# Substitutions in a nanobody against pyridoxamine 5'-phosphate oxidase

The starting design was a 118-residue nanobody directed at pyridoxamine 5'-phosphate oxidase from Neolewinella agarilytica. All structures and binding changes here are computational predictions, not experimental observations.

Target sequence: MSVLTLGGEKLWKRGWELLKRGAVDKRHDFNLAVLCSVTASLHPRSRTLVLRKALEEEGELWCYTDKRSEKAEAVNAGRDTLSWTFWSPRHNIQFNGSGRSHWLGAEESQQLFAALPRHSRKAYATLSAPGSPAVEGDSGLPTDWKKRNLAATNYAADNFGVLITHLTEVEILFLSRDGHQRLSAKRQPFRTWEFQWLVP

Starting nanobody: QVQLQESGGGLVQAGGSLRLSCAGSGRTSSIYRMAWFRQAPGKEREFVSSIYWSEGYTVYRDSVKGRFTIARDNAANAVYLQMNSLKPEDTAVYYCAALRLSGTDYYWGQGTQVTVSS

This is the structural model for those sequences.
């Protein structure tokens, strides 16, 4: 029996199954994404970050980030269309999604920050903004970081934010020995997805 | 733990207006998003509009954009859907829904009937 080609709805559901697992399992290939943003001069910039939530019906992907970061500046300046790329060599699937992004409200963001253990707060706890010059690869954390209890890390909440991307365009690439498949999905006005097969 | 009660439905002629209300009670502190869905007979429940509770970010299905407005009243734990320029196609049971920061499932209200006659 030859390797069966996945149907458009099955490939779509498979991609979202991987996202949902990646959001909760740090070892899963889809736990990490490359997130792309655009500078004011229209230069693309990218970085790896952690997928925190994936909501299929809503078409949403969530990440935690430092509000002082370059990606945050892009969103705040109105360049809020972000692109997410996931790759799984285990499943031979690439998921690309893009859409407009916004910040979760401060009260809800504080609830999510409060739930973080101390070691997870490091990303938001540097004294200078991400990307600031540093001496000899210094982490930028307070010199007494290792001695701080959880409450002494609460200042990092001021830098913590949750970005939510509302996907409107998705492409899923599935690699197979019998031929690759590429599915395009575009959000339609009635909150449905229109599928189209593309040449890989 | 979260209870939602819709009100404001009824019969209206095409071109008319209605305002739906949804009051939330119970353990509402983790609600970050309130939404309206609708279901016509024989059809699947469909998204109409949502609002993020604290920041006020709104989303609309295109067929209602410009005609419907979602708003919230944080002090009253309430959301509203102002429906203008109603069409017979808007006839449905309208459901209020809430989503918590933890989990992915909506809490649903009981629904309120909206009927638009031609």
């Amino acid at each position: 029996m030859s390797v069966l080609t996945l149907g458009g709805e099955k490939l779509w559901k498979r991609g979202w199954e991987l996202l949902k697992r990646g959001a909760v399992d740090k070892r899963h290939d889809f736990n990490l994404a490359v997130l792309c943003s655009v500078t004011a001069s229209l230069h693309p910039r990218s970085r790896t970050l952690v997928l925190r939530k994936a909501l299929e019906e809503e078409g949403e992907l969530w990440c935690y980030t430092d509000k002082r970061s370059e990606k945050a500046e892009a969103v705040n300046a109105g360049r809020d269309t972000l692109s997410w790329t996931f790759w799984s060599p285990r499943h031979n699937i690439q998921f690309n999604g893009s859409g407009r992004s916004h910040w979760l409200g401060a009260e809800e963001s504080q609830q999510l920050f409060a739930a973080l253990p101390r070691h997870s707060r490091k990303a938001y706890a540097t004294l200078s903004a991400p990307g600031s010059p540093a001496v000899e690869g210094d982490s930028g954390l307070p010199t007494d970081w290792k001695k701080r209890n959880l409450a002494a890390t609460n200042y990092a909440a001021d830098n913590f934010g949750v970005l939510i991307t509302h996907l409107t365009e998705v492409e899923i690439l599935f690699l197979s020995r019998d031929g690759h498949q590429r599915l395009s999905a575009k959000r339609q006005p009635f909150r449905t997805w229109e599928f189209q097969w593309l040449v890989p | 733990q979260v209870q939602l009660q819709e009100s404001g439905g009824g019969l209206v002629q095409a071109g008319g207006s209605l305002r739906l209300s949804c009051a939330g009670s119970g353990r509402t502190s983790s609600i970050y998003r309130m939404a309206w869905f609708r279901q016509a007979p024989g059809k699947e429940r469909e998204f109409v509009s949502s609002i993020y509770w604290s920041e006020g970010y709104t989303v609309y299905r295109d067929s209602v954009k410009g005609r419907f407005t979602i708003a919230r009243d944080n002090a009253a734990n309430a959301v509203y859907l102002q429906m203008n320029s109603l069409k017979p196609e808007d006839t449905a049971v309208y459901y209020c829904a809430a989503l918590r920061l933890s989990g992915t499932d909506y809490y649903w209200g009981q629904g309120t009937q909206v009927t638009v006659s031609s």

Numbering is sequential along each chain rather than by antibody convention. The nanobody's CDR2 lay against target strands carrying His102, Ile164 and His166. CDR1 and CDR3 met target Trp62 and the helix bearing Glu108 and Gln111, while CDR3 also reached target Lys53, Leu55 and Glu58. Framework residues rested against the target loop around Phe190.

## S29G/L101F

The predicted effect of S29G/L101F on binding was strongly negative. Binder Ser29 had made a backbone hydrogen bond to target Gln111, and Leu101 had nestled against target Trp62, Glu108 and Gln111. The candidate could not be placed reliably and was dropped, with neither substitution individually implicated.

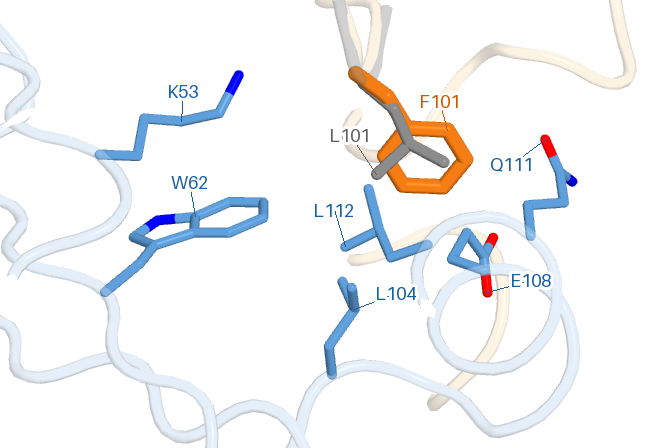
L101F laid onto the earlier pose near Trp62, Glu108 and Gln111, with the old side chain gray, the new one orange and target residues blue. Only one of the repeated predictions is pictured each time, with dashes for its possible hydrogen bonds; the description keeps to bonds found in a majority of the models.

## S30D/G103R

On a quick pass, S30D/G103R seemed to hurt modelled binding badly and was discarded. Binder Ser30 had only grazed target Gln111, while Gly103 had hydrogen-bonded through its backbone to target Lys53. Arginine beside that lysine might be repelled, but no dependable pose emerged to check this.

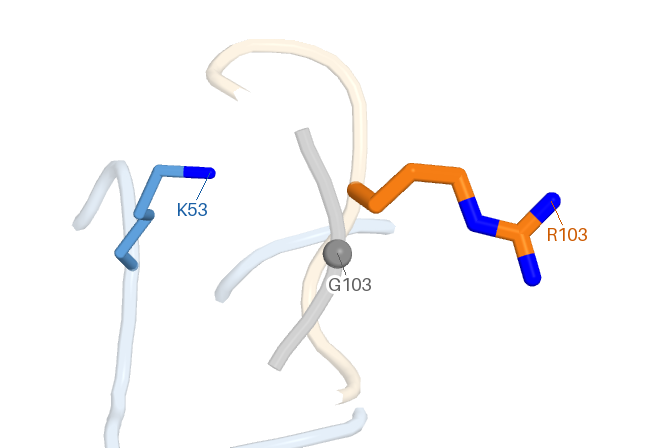
G103R beside target Lys53.

## S30H/W53E

The model suggested that S30H/W53E left affinity far lower, so it was set aside. Binder Ser30 and Trp53 had merely brushed target Gln111 and Glu108, respectively. Glutamate could repel target Glu108, though such faint contacts did not explain why the placement became uncertain.

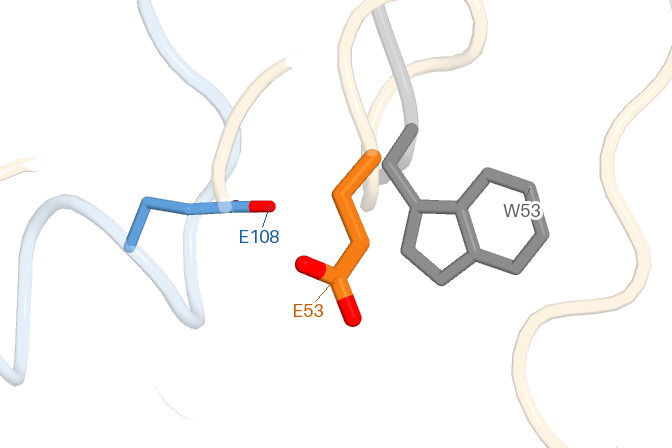
W53E near target Glu108.

## S54T/L99R

Compared with the starting design, S54T/L99R produced tighter predicted binding and became the working design. In CDR2, Thr54 kept serine's hydrogen bond to target Glu108 and added contact with target Gly105. In CDR3, Leu99 had scarcely reached target Glu58, whereas Arg99 formed a salt bridge with it. Either change could have supplied the gain.

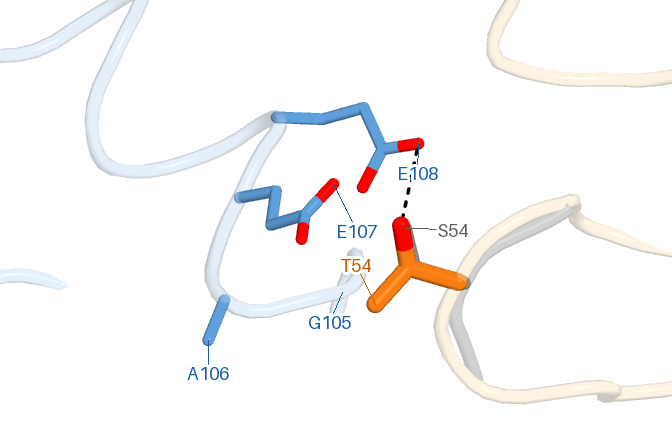
S54T beside target Gly105, Glu107 and Glu108.

## R99K

R99K was evaluated, and the computed call on binding was neutral. Lysine retained the salt bridge to target Glu58, suggesting that positive charge mattered more than the group carrying it. The working design kept Arg99.

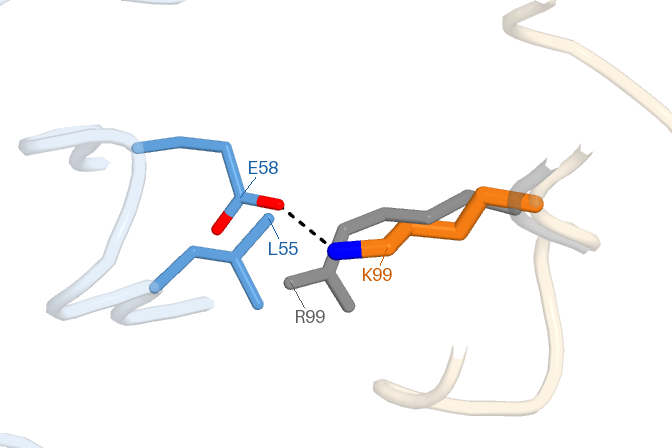
R99K with target Leu55 and Glu58.

## E55S

Predicted binding under E55S was improved, and the substitution was carried forward. Binder Glu55 had contacted target His102, Leu104 and Gly105, hydrogen-bonding to the glycine's backbone, but sat near the like-charged target Glu108. Serine only skimmed target Trp103 and Gly105. Binder Thr54 gained a backbone hydrogen bond to target Glu108, while Tyr57 lost contact with target His166. Relief of repulsion plausibly outweighed the lost contacts.

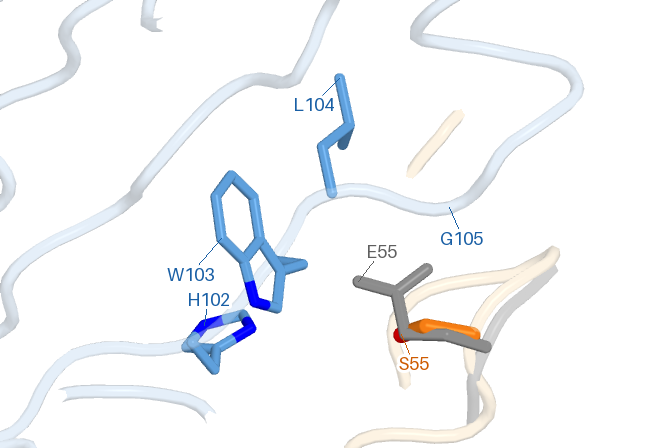
E55S alongside target His102, Trp103, Leu104 and Gly105.

## L101H

The modelled effect of L101H on binding was sharply negative, and leucine stayed. Binder Leu101 had fitted among target Trp62, Glu108, Gln111 and Leu112, its backbone bonded to target Lys53. Histidine alone left the pose unresolved, probably because a flat, polar ring could not reproduce leucine's branched, nonpolar fit.

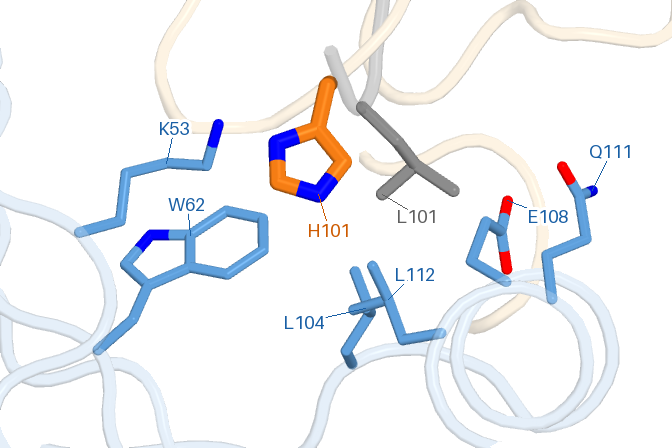
L101H laid onto the earlier pose among target Trp62, Glu108, Gln111 and Leu112.

## W53K/L101A

At first look, W53K/L101A seemed very damaging to predicted binding and was not kept. Binder Lys53 replaced tryptophan's faint contact with target Glu108 by a salt bridge to target Glu107, and Gly103 regained its backbone bond to target Lys53. Ala101 kept its backbone bond but lost leucine's side-chain packing. Binder Thr54 and Tyr106 also lost packing against target Glu107 and Glu58, respectively. The new bonds apparently could not compensate.

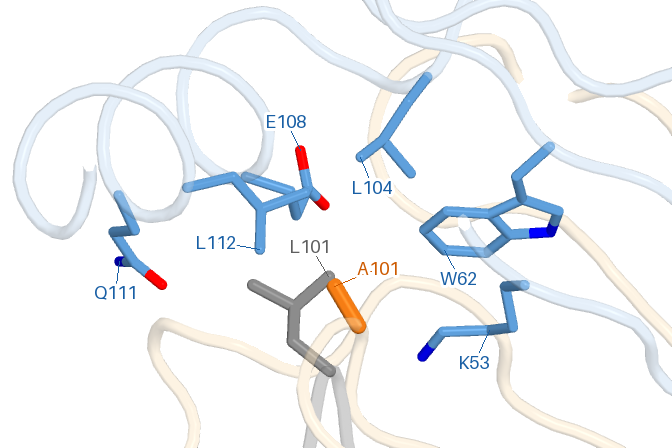
L101A with target Lys53, Trp62, Glu108, Gln111 and Leu112.

## R33W/Y106K

The model put affinity higher with R33W/Y106K, which became the working design. Binder Arg33 had formed salt bridges with target Glu58 and Glu60; tryptophan instead leaned against Glu58. Binder Lys106 replaced tyrosine's hydrogen bond and packing at target Glu58 with salt bridges to Glu57 and Glu58. Binder Asp62 traded contact with target Pro189 for a salt bridge to Arg191, and Gly103 recovered its bond to target Lys53. Lysine plausibly suited this acidic loop, but neither substitution was tested alone.

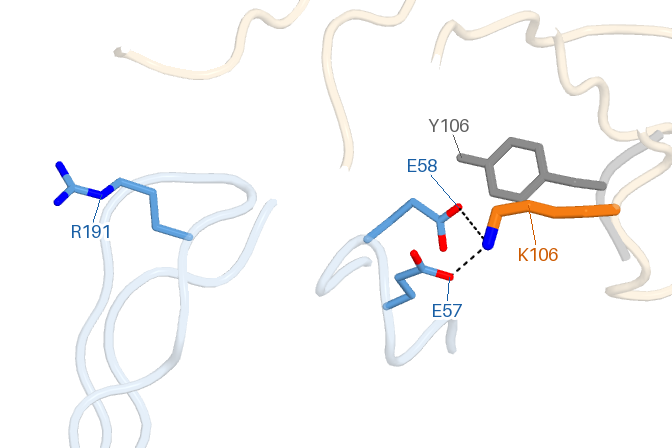
Y106K with target Glu57, Glu58 and Arg191.

## R99T/L101R

Against the working design, R99T/L101R produced much looser predicted binding and was rejected. Threonine removed the arginine that had touched target Leu55 and paired with Glu58, while binder Arg101 brought charge toward target Trp62 and Leu112. Either could have harmed the fit; the model found no trustworthy arrangement.

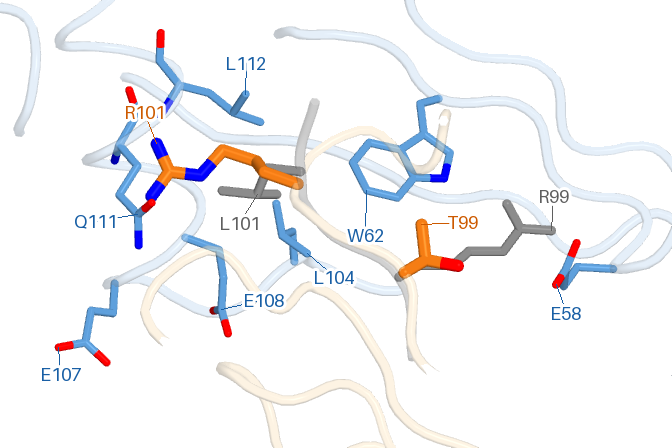
L101R and R99T laid onto the earlier pose near target Glu58, Trp62, Glu108 and Leu112.

## Y57F

Y57F was assessed as neutral for predicted binding, and Tyr57 was retained. Both rings rested against target His102, so the hydroxyl appeared dispensable.

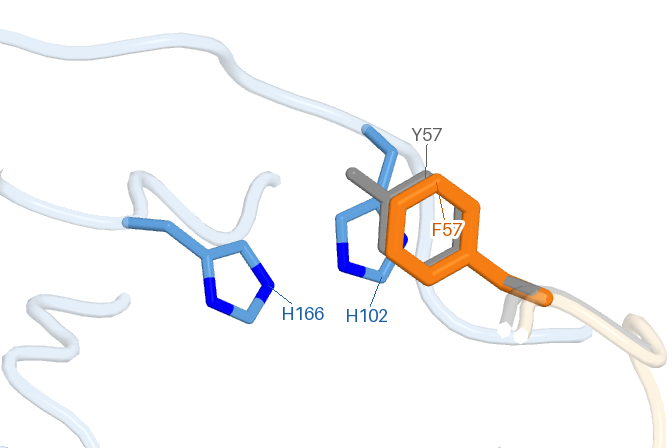
Y57F near target His102 and His166.

## Y52W/L101F

Modelled binding under Y52W/L101F was severely impaired, and the pair was dropped. Binder Tyr52 had hydrogen-bonded to target Glu60 and lain against His102, Ile164 and His166. Tryptophan lacks that hydroxyl, and phenylalanine may have crowded binder Leu101's niche beside target Trp62. Without a credible pose, both explanations remained tentative.

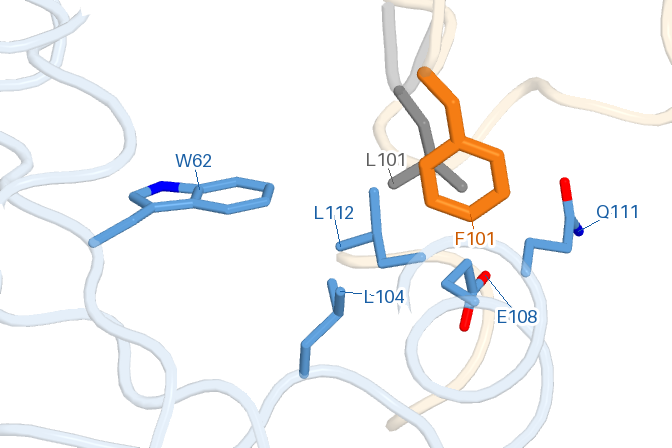
L101F laid onto the earlier pose by target Trp62, Leu104 and Leu112.

## Y52N/V59Y

The computed effect of Y52N/V59Y on binding was heavily negative, leaving the working design unchanged. Asparagine was probably too short to replace binder Tyr52 between target Glu60 and the histidines. Tyrosine also added bulk where binder Val59 had touched target Phe190. The candidate's position on the target was uncertain.

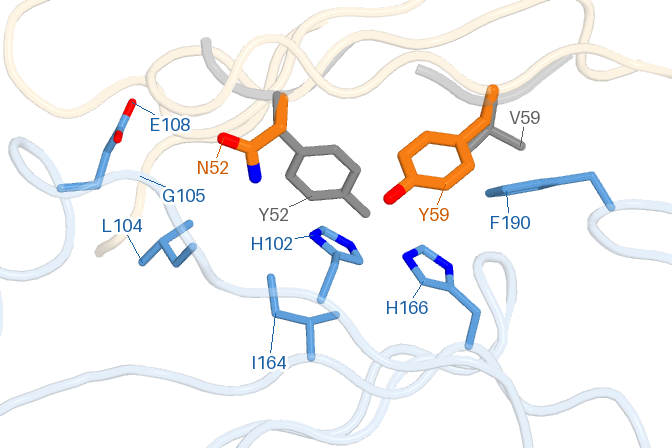
Y52N and V59Y laid onto the earlier pose near target His102, Ile164, His166 and Phe190.

## I31F/Y32W

On a quick read, I31F/Y32W seemed to hurt predicted binding and was not adopted. Binder Phe31, like isoleucine, only grazed target Glu108. Trp32 kept tyrosine's contacts with target Trp62 and Glu108 but exchanged Leu104 for Leu55. Binder Ser29 lost its bond to target Gln111, suggesting that the added bulk disturbed CDR1.

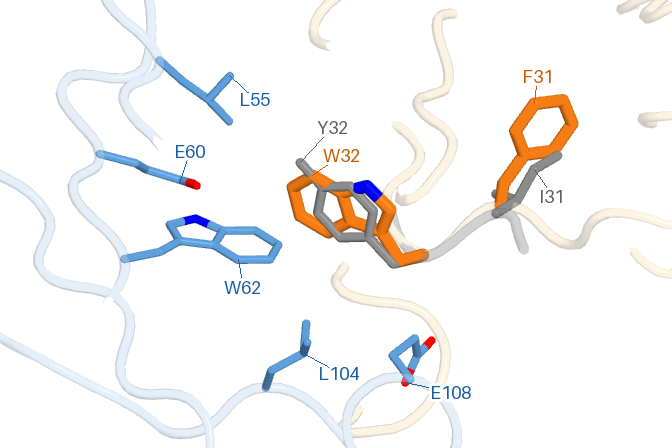
Y32W and I31F with target Leu55, Trp62, Leu104 and Glu108.

## Y52H/Y57I

The model indicated that Y52H/Y57I left affinity much lower, and both tyrosines stayed. Histidine may have lacked binder Tyr52's reach to target Glu60, while isoleucine removed binder Tyr57's ring from target His102. No convincing pose was obtained, and the effects could not be separated.

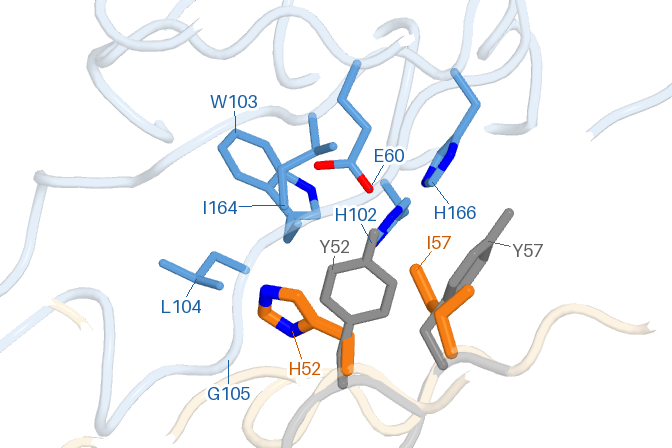
Y52H and Y57I laid onto the earlier pose near target Glu60, His102 and His166.

## I31Y

Relative to the working design, I31Y produced far looser predicted binding and was discarded. Binder residue 31 still made little contact with target Glu108, yet the pose shifted. Binder Tyr32 left target Glu108 to hydrogen-bond with Glu60, and Trp33 gained a hydrogen bond to target Glu58. Binder Ser29 lost target Gln111, and Tyr52 lost target Ile164. As with phenylalanine, the ring may have unsettled CDR1 indirectly.

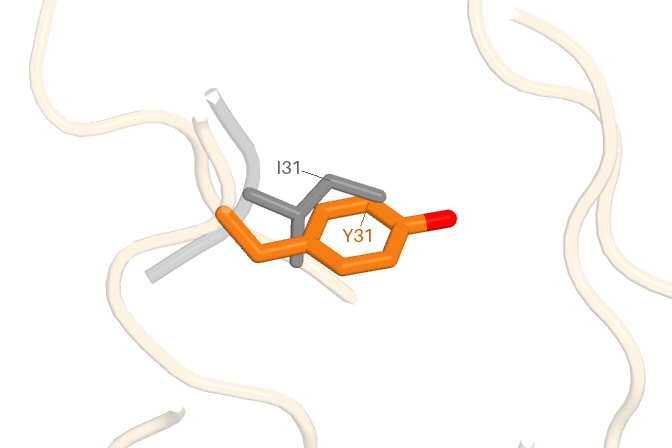
I31Y, with the old binder laid onto the new pose and no target residue close enough to draw.

## The final design and what the target favors

The best design carried R33W/S54T/E55S/L99R/Y106K. Its interface was modelled with confidence, and its predicted binding was far better than the start's.

Final nanobody: QVQLQESGGGLVQAGGSLRLSCAGSGRTSSIYWMAWFRQAPGKEREFVSSIYWTSGYTVYRDSVKGRFTIARDNAANAVYLQMNSLKPEDTAVYYCAARRLSGTDKYWGQGTQVTVSS

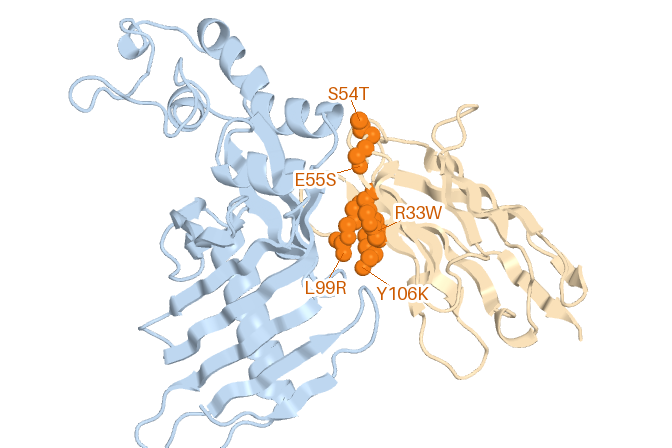
The final complex, with the target pale blue, the binder pale orange and side chains differing from the start as orange spheres.

The predictions favored leucine at binder position 101, against target Trp62 and Leu112, and tyrosine at 52, linking target Glu60 to His102, Ile164 and His166. Every candidate altering either fared much worse, though only L101H isolated one position.

Facing target Glu57 and Glu58, they favored positive charge: arginine or lysine at binder 99, and lysine at 106, introduced with Trp33. Near the target's Glu108 helix, they favored small, neutral hydroxyl residues, Thr54 and Ser55. Either tyrosine or phenylalanine served at binder 57.

The favored design also retained binder Tyr32 against target Trp62, and backbone bonds from Ser29 to target Gln111 and Gly103 to target Lys53. The predictions argued against glutamate at binder 55, aromatic bulk at 31, and trading Leu101's close fit for polar contacts.